# Nanobody mutations against small, acid-soluble spore protein I

An aspartate projects from a helix of small, acid-soluble spore protein I from Bacillaceae, offering a charged hydrogen-bond acceptor beside a patch of methionine and leucine side chains. This protein is our target, and the binder is a 123-residue nanobody. Every structure and binding outcome described here is computed rather than measured.

Target sequence: MNFNLRQAVLNNVTGSSQQQLEQTIVDAIQRNEEKMLPGLGVLFEVFWQHAEEQEKQHMLQTLETGLKQ

Starting nanobody: EVQLVESGGGLVQPGGSLRLSCAASGFTLILSQLGWFRQAPGQEREFVALINRKDGRTDYSDSARGRFTISRDNAKNTVYLQMNSLKPEDTGVYFCAAQHVLGVDFEKDVSYWGQGTQVTVSS

Predicted starting complex, target first:
Amino acid sequence: MNFNLRQAVLNNVTGSSQQQLEQTIVDAIQRNEEKMLPGLGVLFEVFWQHAEEQEKQHMLQTLETGLKQ
Amino acid sequence: EVQLVESGGGLVQPGGSLRLSCAASGFTLILSQLGWFRQAPGQEREFVALINRKDGRTDYSDSARGRFTISRDNAKNTVYLQMNSLKPEDTGVYFCAAQHVLGVDFEKDVSYWGQGTQVTVSS
């Protein structure tokens, strides 16, 4: 049966508190496994879809700085 | 740090029953599914059963369906595997497994493993 990865991740995390989201993200990054990257991408997509313009600009500024290494 | 601790393994005669337990501790809210794999000597680990922590949906391998039942007690962060009608081919080490909420394919994306509990089915 084919999975919709985006929908599966959303179903798992719907209703998460900020504390749960922080632990989820921190653990996923600390595991440093490629299989976590699509799920982190889904969370980023939710952020982008709901963020105000100033929040997006701060994120982009941070990403640009981090990527200049 | 999520930890998984299995218990309930042992020696049983063909046709018998065993109940395995897996207690999860730590930040268990980052887990989407828990379940069981098993490994016979010289074989790869194979999926046995899973249960979703939020909605209780279950799934089973073909070899387990009809004989094994997975269940949960969310208050204790524990899942159980009731194994009935055991056969010699069910012999192996049974591992509790858990999937991170960002994972999507339990059979391929296990994030946490227990140490395993031995199940031996023989006369």

Numbering is sequential along each chain and follows no antibody scheme. The nanobody's CDR3 loop brings His100 to that aspartate, target Asp27, and Leu102 to the hydrophobic patch, while CDR1 and CDR2 add further contacts. Each mutant is made from, and compared with, the best design so far, called the baseline.

## Ser32Tyr, Val101Ser and Tyr112Glu

Substituting tyrosine in place of Ser32, serine in place of Val101 and glutamate in place of Tyr112 reduces predicted affinity. In the baseline, Ser32 meets target Asn12, Val101 covers target Val13 and Thr24, and Tyr112 hydrogen-bonds to target Asp27. The mutant cannot be placed reliably. Lost hydrophobic contact or repulsion between carboxylates could be responsible.

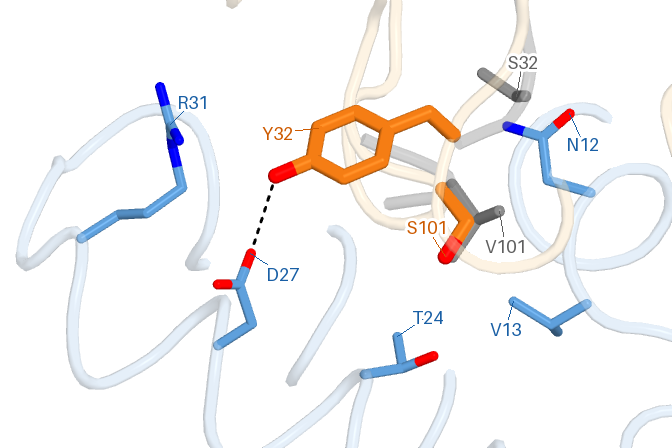
Val101Ser and Ser32Tyr, with old side chains gray, new ones orange, and target residues, including Asn12, Val13 and Thr24, blue. In every panel, a dashed line is a polar contact in that particular model; the description keeps to bonds found in a majority of the models.

## Ser32Ala, Val104Thr and Glu107Arg

Alanine in place of Ser32, threonine in place of Val104 and arginine in place of Glu107 are expected to leave binding about as tight. Ala32 still meets target Asn12, position 104 trades target Ala8 for Phe3 and Leu5, and position 107 has no steady partner either way. The baseline stays.

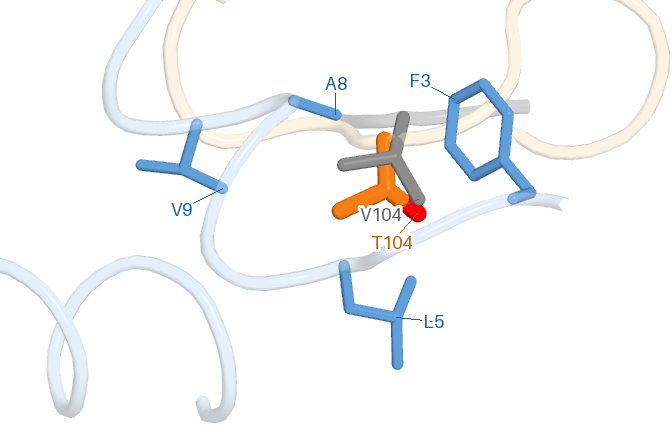
Val104Thr with target Phe3, Leu5, Ala8 and Val9.

## Leu29Gln

With glutamine in place of Leu29, the nanobody is predicted to bind about as tightly as the baseline. Either CDR1 side chain rests against target Gln20, suggesting that this contact need not be hydrophobic. Leucine is retained.

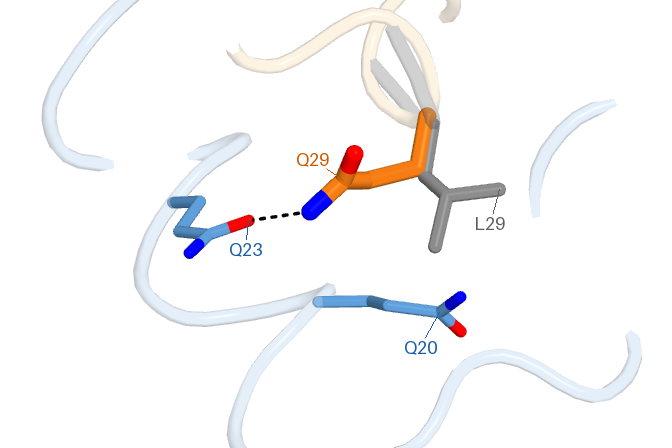
Leu29Gln with target Gln20 and Gln23.

## Leu102Trp and Gly103Tyr

Once tryptophan in place of Leu102 and tyrosine in place of Gly103 are introduced, the modelled interaction weakens. Leu102 normally nestles against target Thr24, Gly39, Leu40 and Leu43, while the Gly103 backbone hydrogen-bonds to target Asn12. The aromatic pair may be too bulky, although no dependable complex emerges to confirm this.

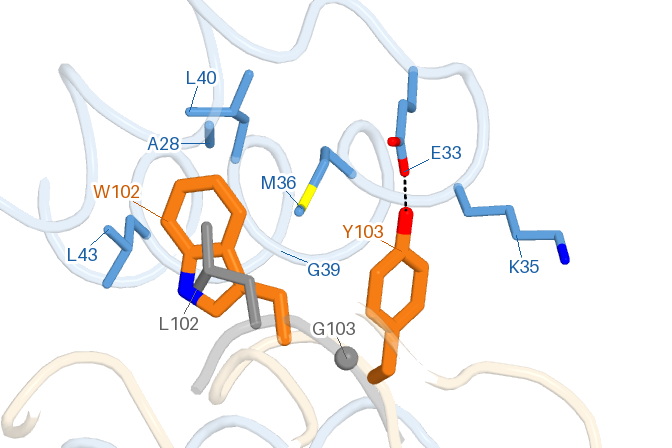
Leu102Trp and Gly103Tyr with target Lys35, Met36, Gly39, Leu40 and Leu43.

## Phe27Leu, Ile30Thr and Leu102Ile

Engineered into the baseline, leucine in place of Phe27, threonine in place of Ile30 and isoleucine in place of Leu102 loosen predicted binding. Beforehand, Phe27 touches target Gln23, and Ile30 spans target Gln23, Thr24 and Asp27. The mutant's placement is uncertain, and the loss could arise from the smaller CDR1 side chains, the reshaped residue 102, or both.

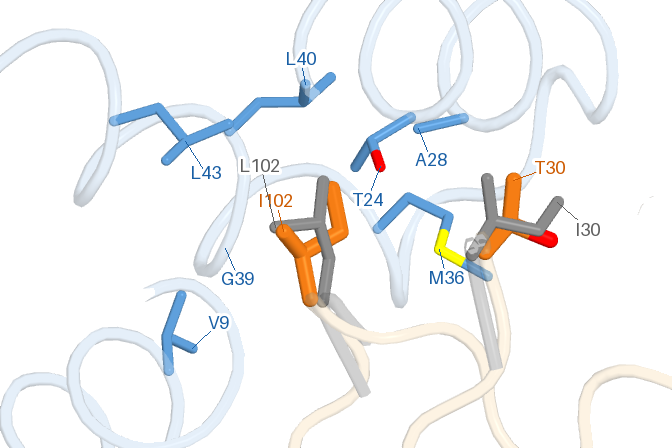
Leu102Ile and Ile30Thr with target Thr24, Met36, Leu40 and Leu43.

## Ser32Ala and Tyr112Trp

Substituting alanine in place of Ser32 and tryptophan in place of Tyr112 enhances predicted affinity. Ala32 keeps the contact with target Asn12. Position 112 exchanges its hydrogen bond to target Asp27 for packing against target Arg31, and Val104 leaves target Ala8. A broad indole ring suits arginine's flat guanidinium group, but neither mutation is tested alone. Both enter the baseline.

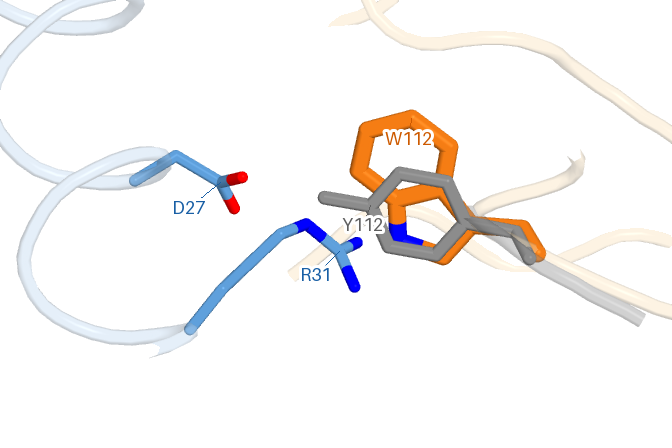
Tyr112Trp with target Asp27 and Arg31.

## His100Gln

Glutamine in place of His100 is expected to leave the nanobody binding less tightly. Glutamine preserves the hydrogen bond to target Asp27 and adds one to the backbone of target Thr24, while binder Asp109 reaches target Lys35. However, histidine's packing against target Thr24, Asp27 and Met36 disappears. Hydrogen bonds apparently do not make up for the ring, so histidine stays.

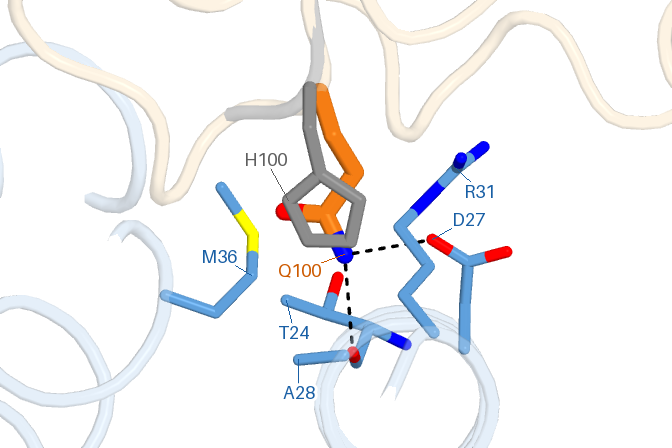
His100Gln with target Thr24, Asp27 and Met36.

## Leu102His and Ser111Arg

With histidine in place of Leu102 and arginine in place of Ser111, the nanobody is predicted to bind far less tightly. Leu102 ordinarily occupies the hydrophobic patch, and the Ser111 backbone hydrogen-bonds to target Arg31. Without a trustworthy mutant structure, we can only suspect the costs of burying a polar ring and bringing arginine near arginine.

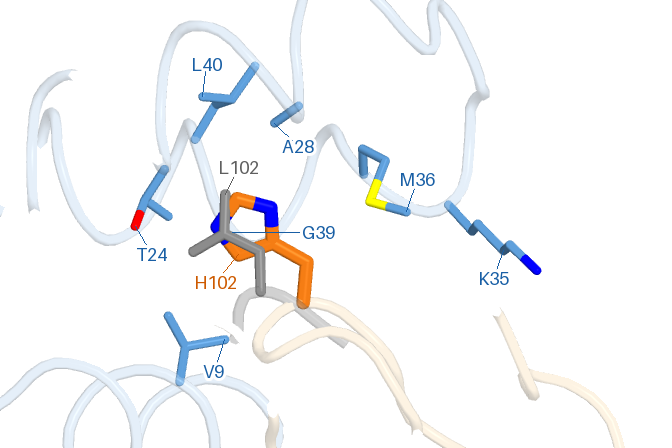
Leu102His with target Thr24, Met36, Gly39 and Leu40.

## Leu102Ile

Once isoleucine is introduced in place of Leu102, now alone, the modelled interaction weakens. Isoleucine keeps target Gly39, Leu40 and Leu43, loses Thr24, and gains Val9, Ala28 and Met36. Touching more residues need not mean fitting better: branching nearer the backbone may suit this patch less well. Leucine stays.

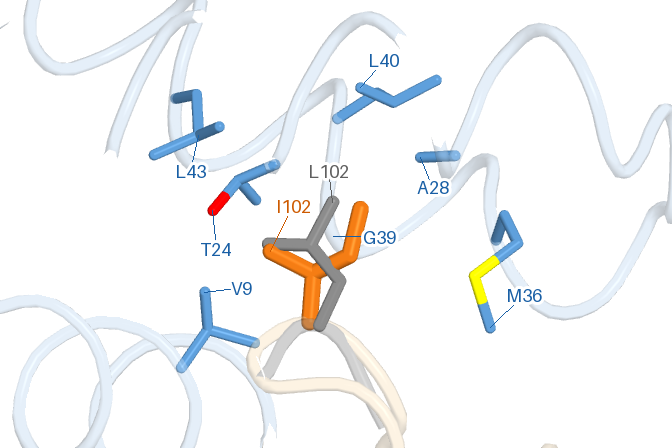
Leu102Ile with target Val9, Thr24, Ala28, Met36 and Leu40.

## His100Val and Val101Ser

Engineered into the baseline, valine in place of His100 and serine in place of Val101 greatly loosen predicted binding. No reliable arrangement is found. Valine's side chain cannot reproduce histidine's hydrogen bond to target Asp27, and serine offers little nonpolar surface where Val101 meets target Asn12, Val13 and Thr24. Either loss may contribute.

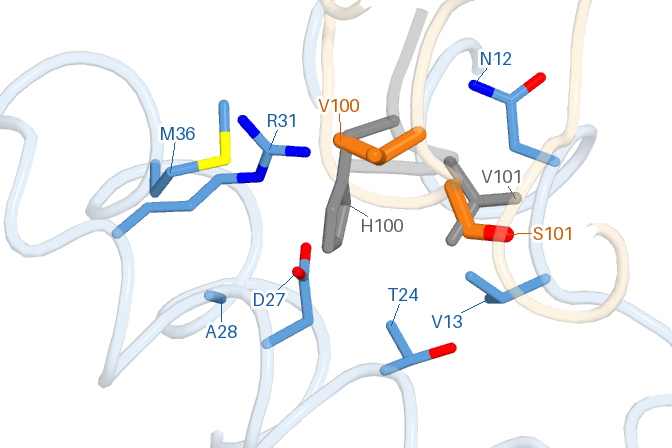
His100Val and Val101Ser with target Asn12, Val13, Thr24 and Asp27.

## Ser111Phe

Substituting phenylalanine in place of Ser111 sharply reduces predicted affinity. Serine engages target Arg31 through its backbone, so its side chain might seem free to vary. Yet the mutant has no convincing bound position, suggesting that a bulky group obstructs this approach or distorts CDR3.

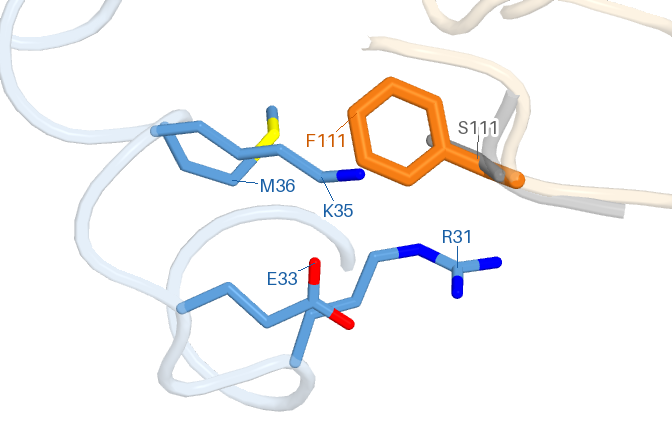
Ser111Phe with target Arg31, Glu33, Lys35 and Met36.

## Gly103Leu

Leucine in place of Gly103 is expected to leave the nanobody binding more tightly. Where glycine offers a backbone hydrogen bond to target Asn12, leucine lies against target Lys35 and Met36, plausibly burying methionine and the hydrocarbon stem of lysine. Val104 regains target Ala8, while Ala32 and Trp112 lose their contacts. Leu103 joins the baseline.

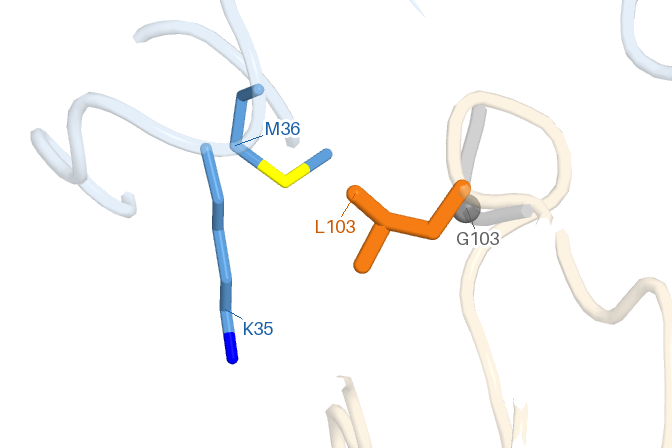
Gly103Leu with target Lys35 and Met36.

## Lys54Thr and Val104Phe

With threonine in place of Lys54 and phenylalanine in place of Val104, the nanobody is predicted to bind less tightly. Lys54 in CDR2 hydrogen-bonds to the backbone of target Asn11 and Thr14, which the shorter threonine apparently cannot reach. Phe104 keeps target Leu5 and Ala8 but loses Val9. Ala32 returns to target Asn12 and Asp109 forms a salt bridge with target Lys35, but these gains evidently fall short.

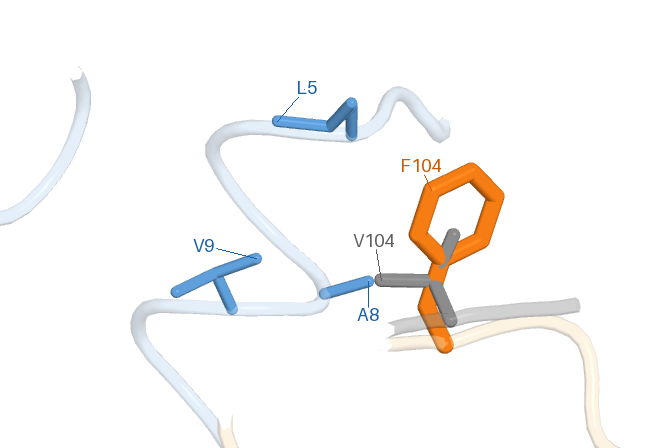
Val104Phe with target Leu5, Ala8 and Val9.

## Gln33Tyr

Once tyrosine is introduced in place of Gln33, the modelled interaction persists at about the same strength. Neither CDR1 residue steadily touches the target. Although binder Asp109 gains a salt bridge to target Lys35, the baseline stays.

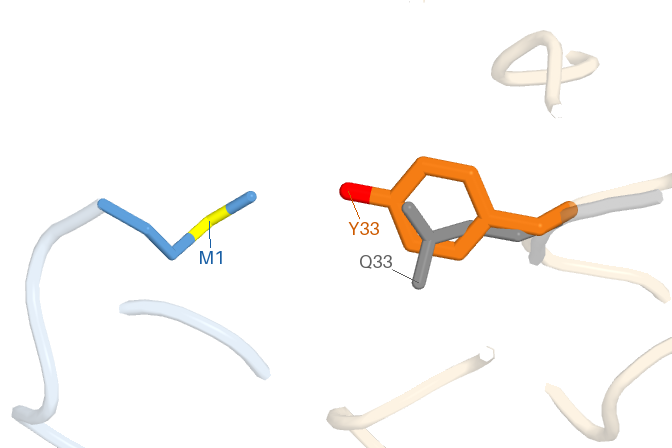
Gln33Tyr with target Met1.

## Thr28Ile, Gln99Leu and Glu107Arg

Engineered into the baseline, isoleucine in place of Thr28, leucine in place of Gln99 and arginine in place of Glu107 tighten predicted binding. None of these CDR1 and CDR3 positions steadily touches the target before or after, so direct contacts do not explain the gain. Ala32 regains target Asn12 and Trp112 regains target Arg31, perhaps through altered loop shape. All three mutations are carried forward.

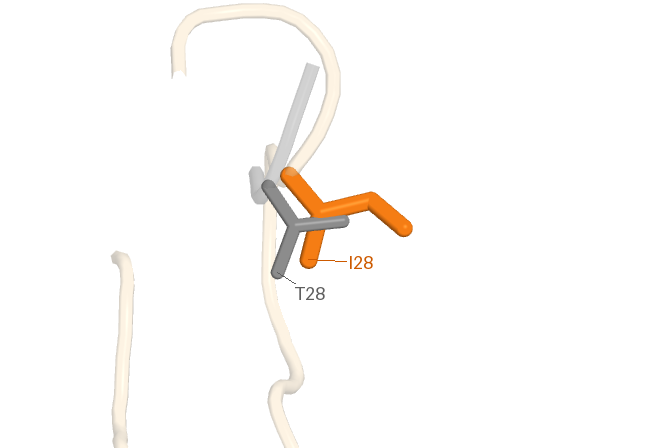
Thr28Ile, with no target residue near enough to draw.

## Trp112Gln

Substituting glutamine in place of Trp112 is roughly neutral for predicted affinity. Glutamine only grazes target Arg31, and His100 stops packing against target Asp27, but the backbone of binder Val110 gains a hydrogen bond to target Lys35. These changes may offset one another. Tryptophan is retained, though it seems dispensable here.

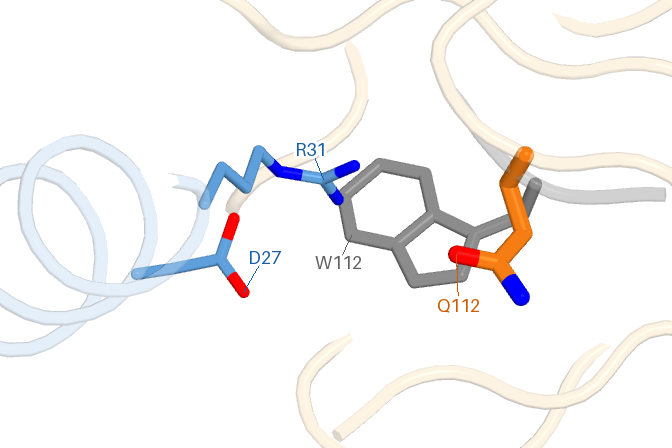
Trp112Gln with target Asp27 and Arg31.

## What the target asks of a binder

The best design carries Ile28, Ala32, Leu99, Leu103, Arg107 and Trp112, and is predicted to bind far better than the starting nanobody.

Final sequence: EVQLVESGGGLVQPGGSLRLSCAASGFILILAQLGWFRQAPGQEREFVALINRKDGRTDYSDSARGRFTISRDNAKNTVYLQMNSLKPEDTGVYFCAALHVLLVDFRKDVSWWGQGTQVTVSS

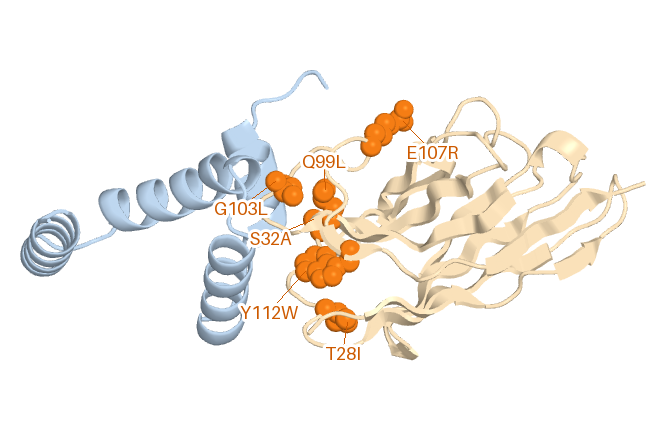
The final complex, with the target pale blue, the binder pale orange and side chains that differ from the start as orange spheres.

The predictions favor an interface centered on CDR3. His100 combines ring packing with a hydrogen bond to target Asp27, and aliphatic side chains follow it: Val101 against target Val13 and Thr24, Leu102 against target Gly39, Leu40 and Leu43, and Leu103 against target Lys35 and Met36. A small serine at 111 appears to suit the backbone approach to target Arg31. Ile30 and Lys54 provide supporting contacts, although, like Val101, they are only tested alongside other mutations.

Binder positions 29, 33 and 112 tolerate the single changes tried, and loop residues without direct contacts are worth varying. The predictions argue against removing the ring at 100, replacing leucine at 102 even with its isomer isoleucine, or putting a large side chain at 111.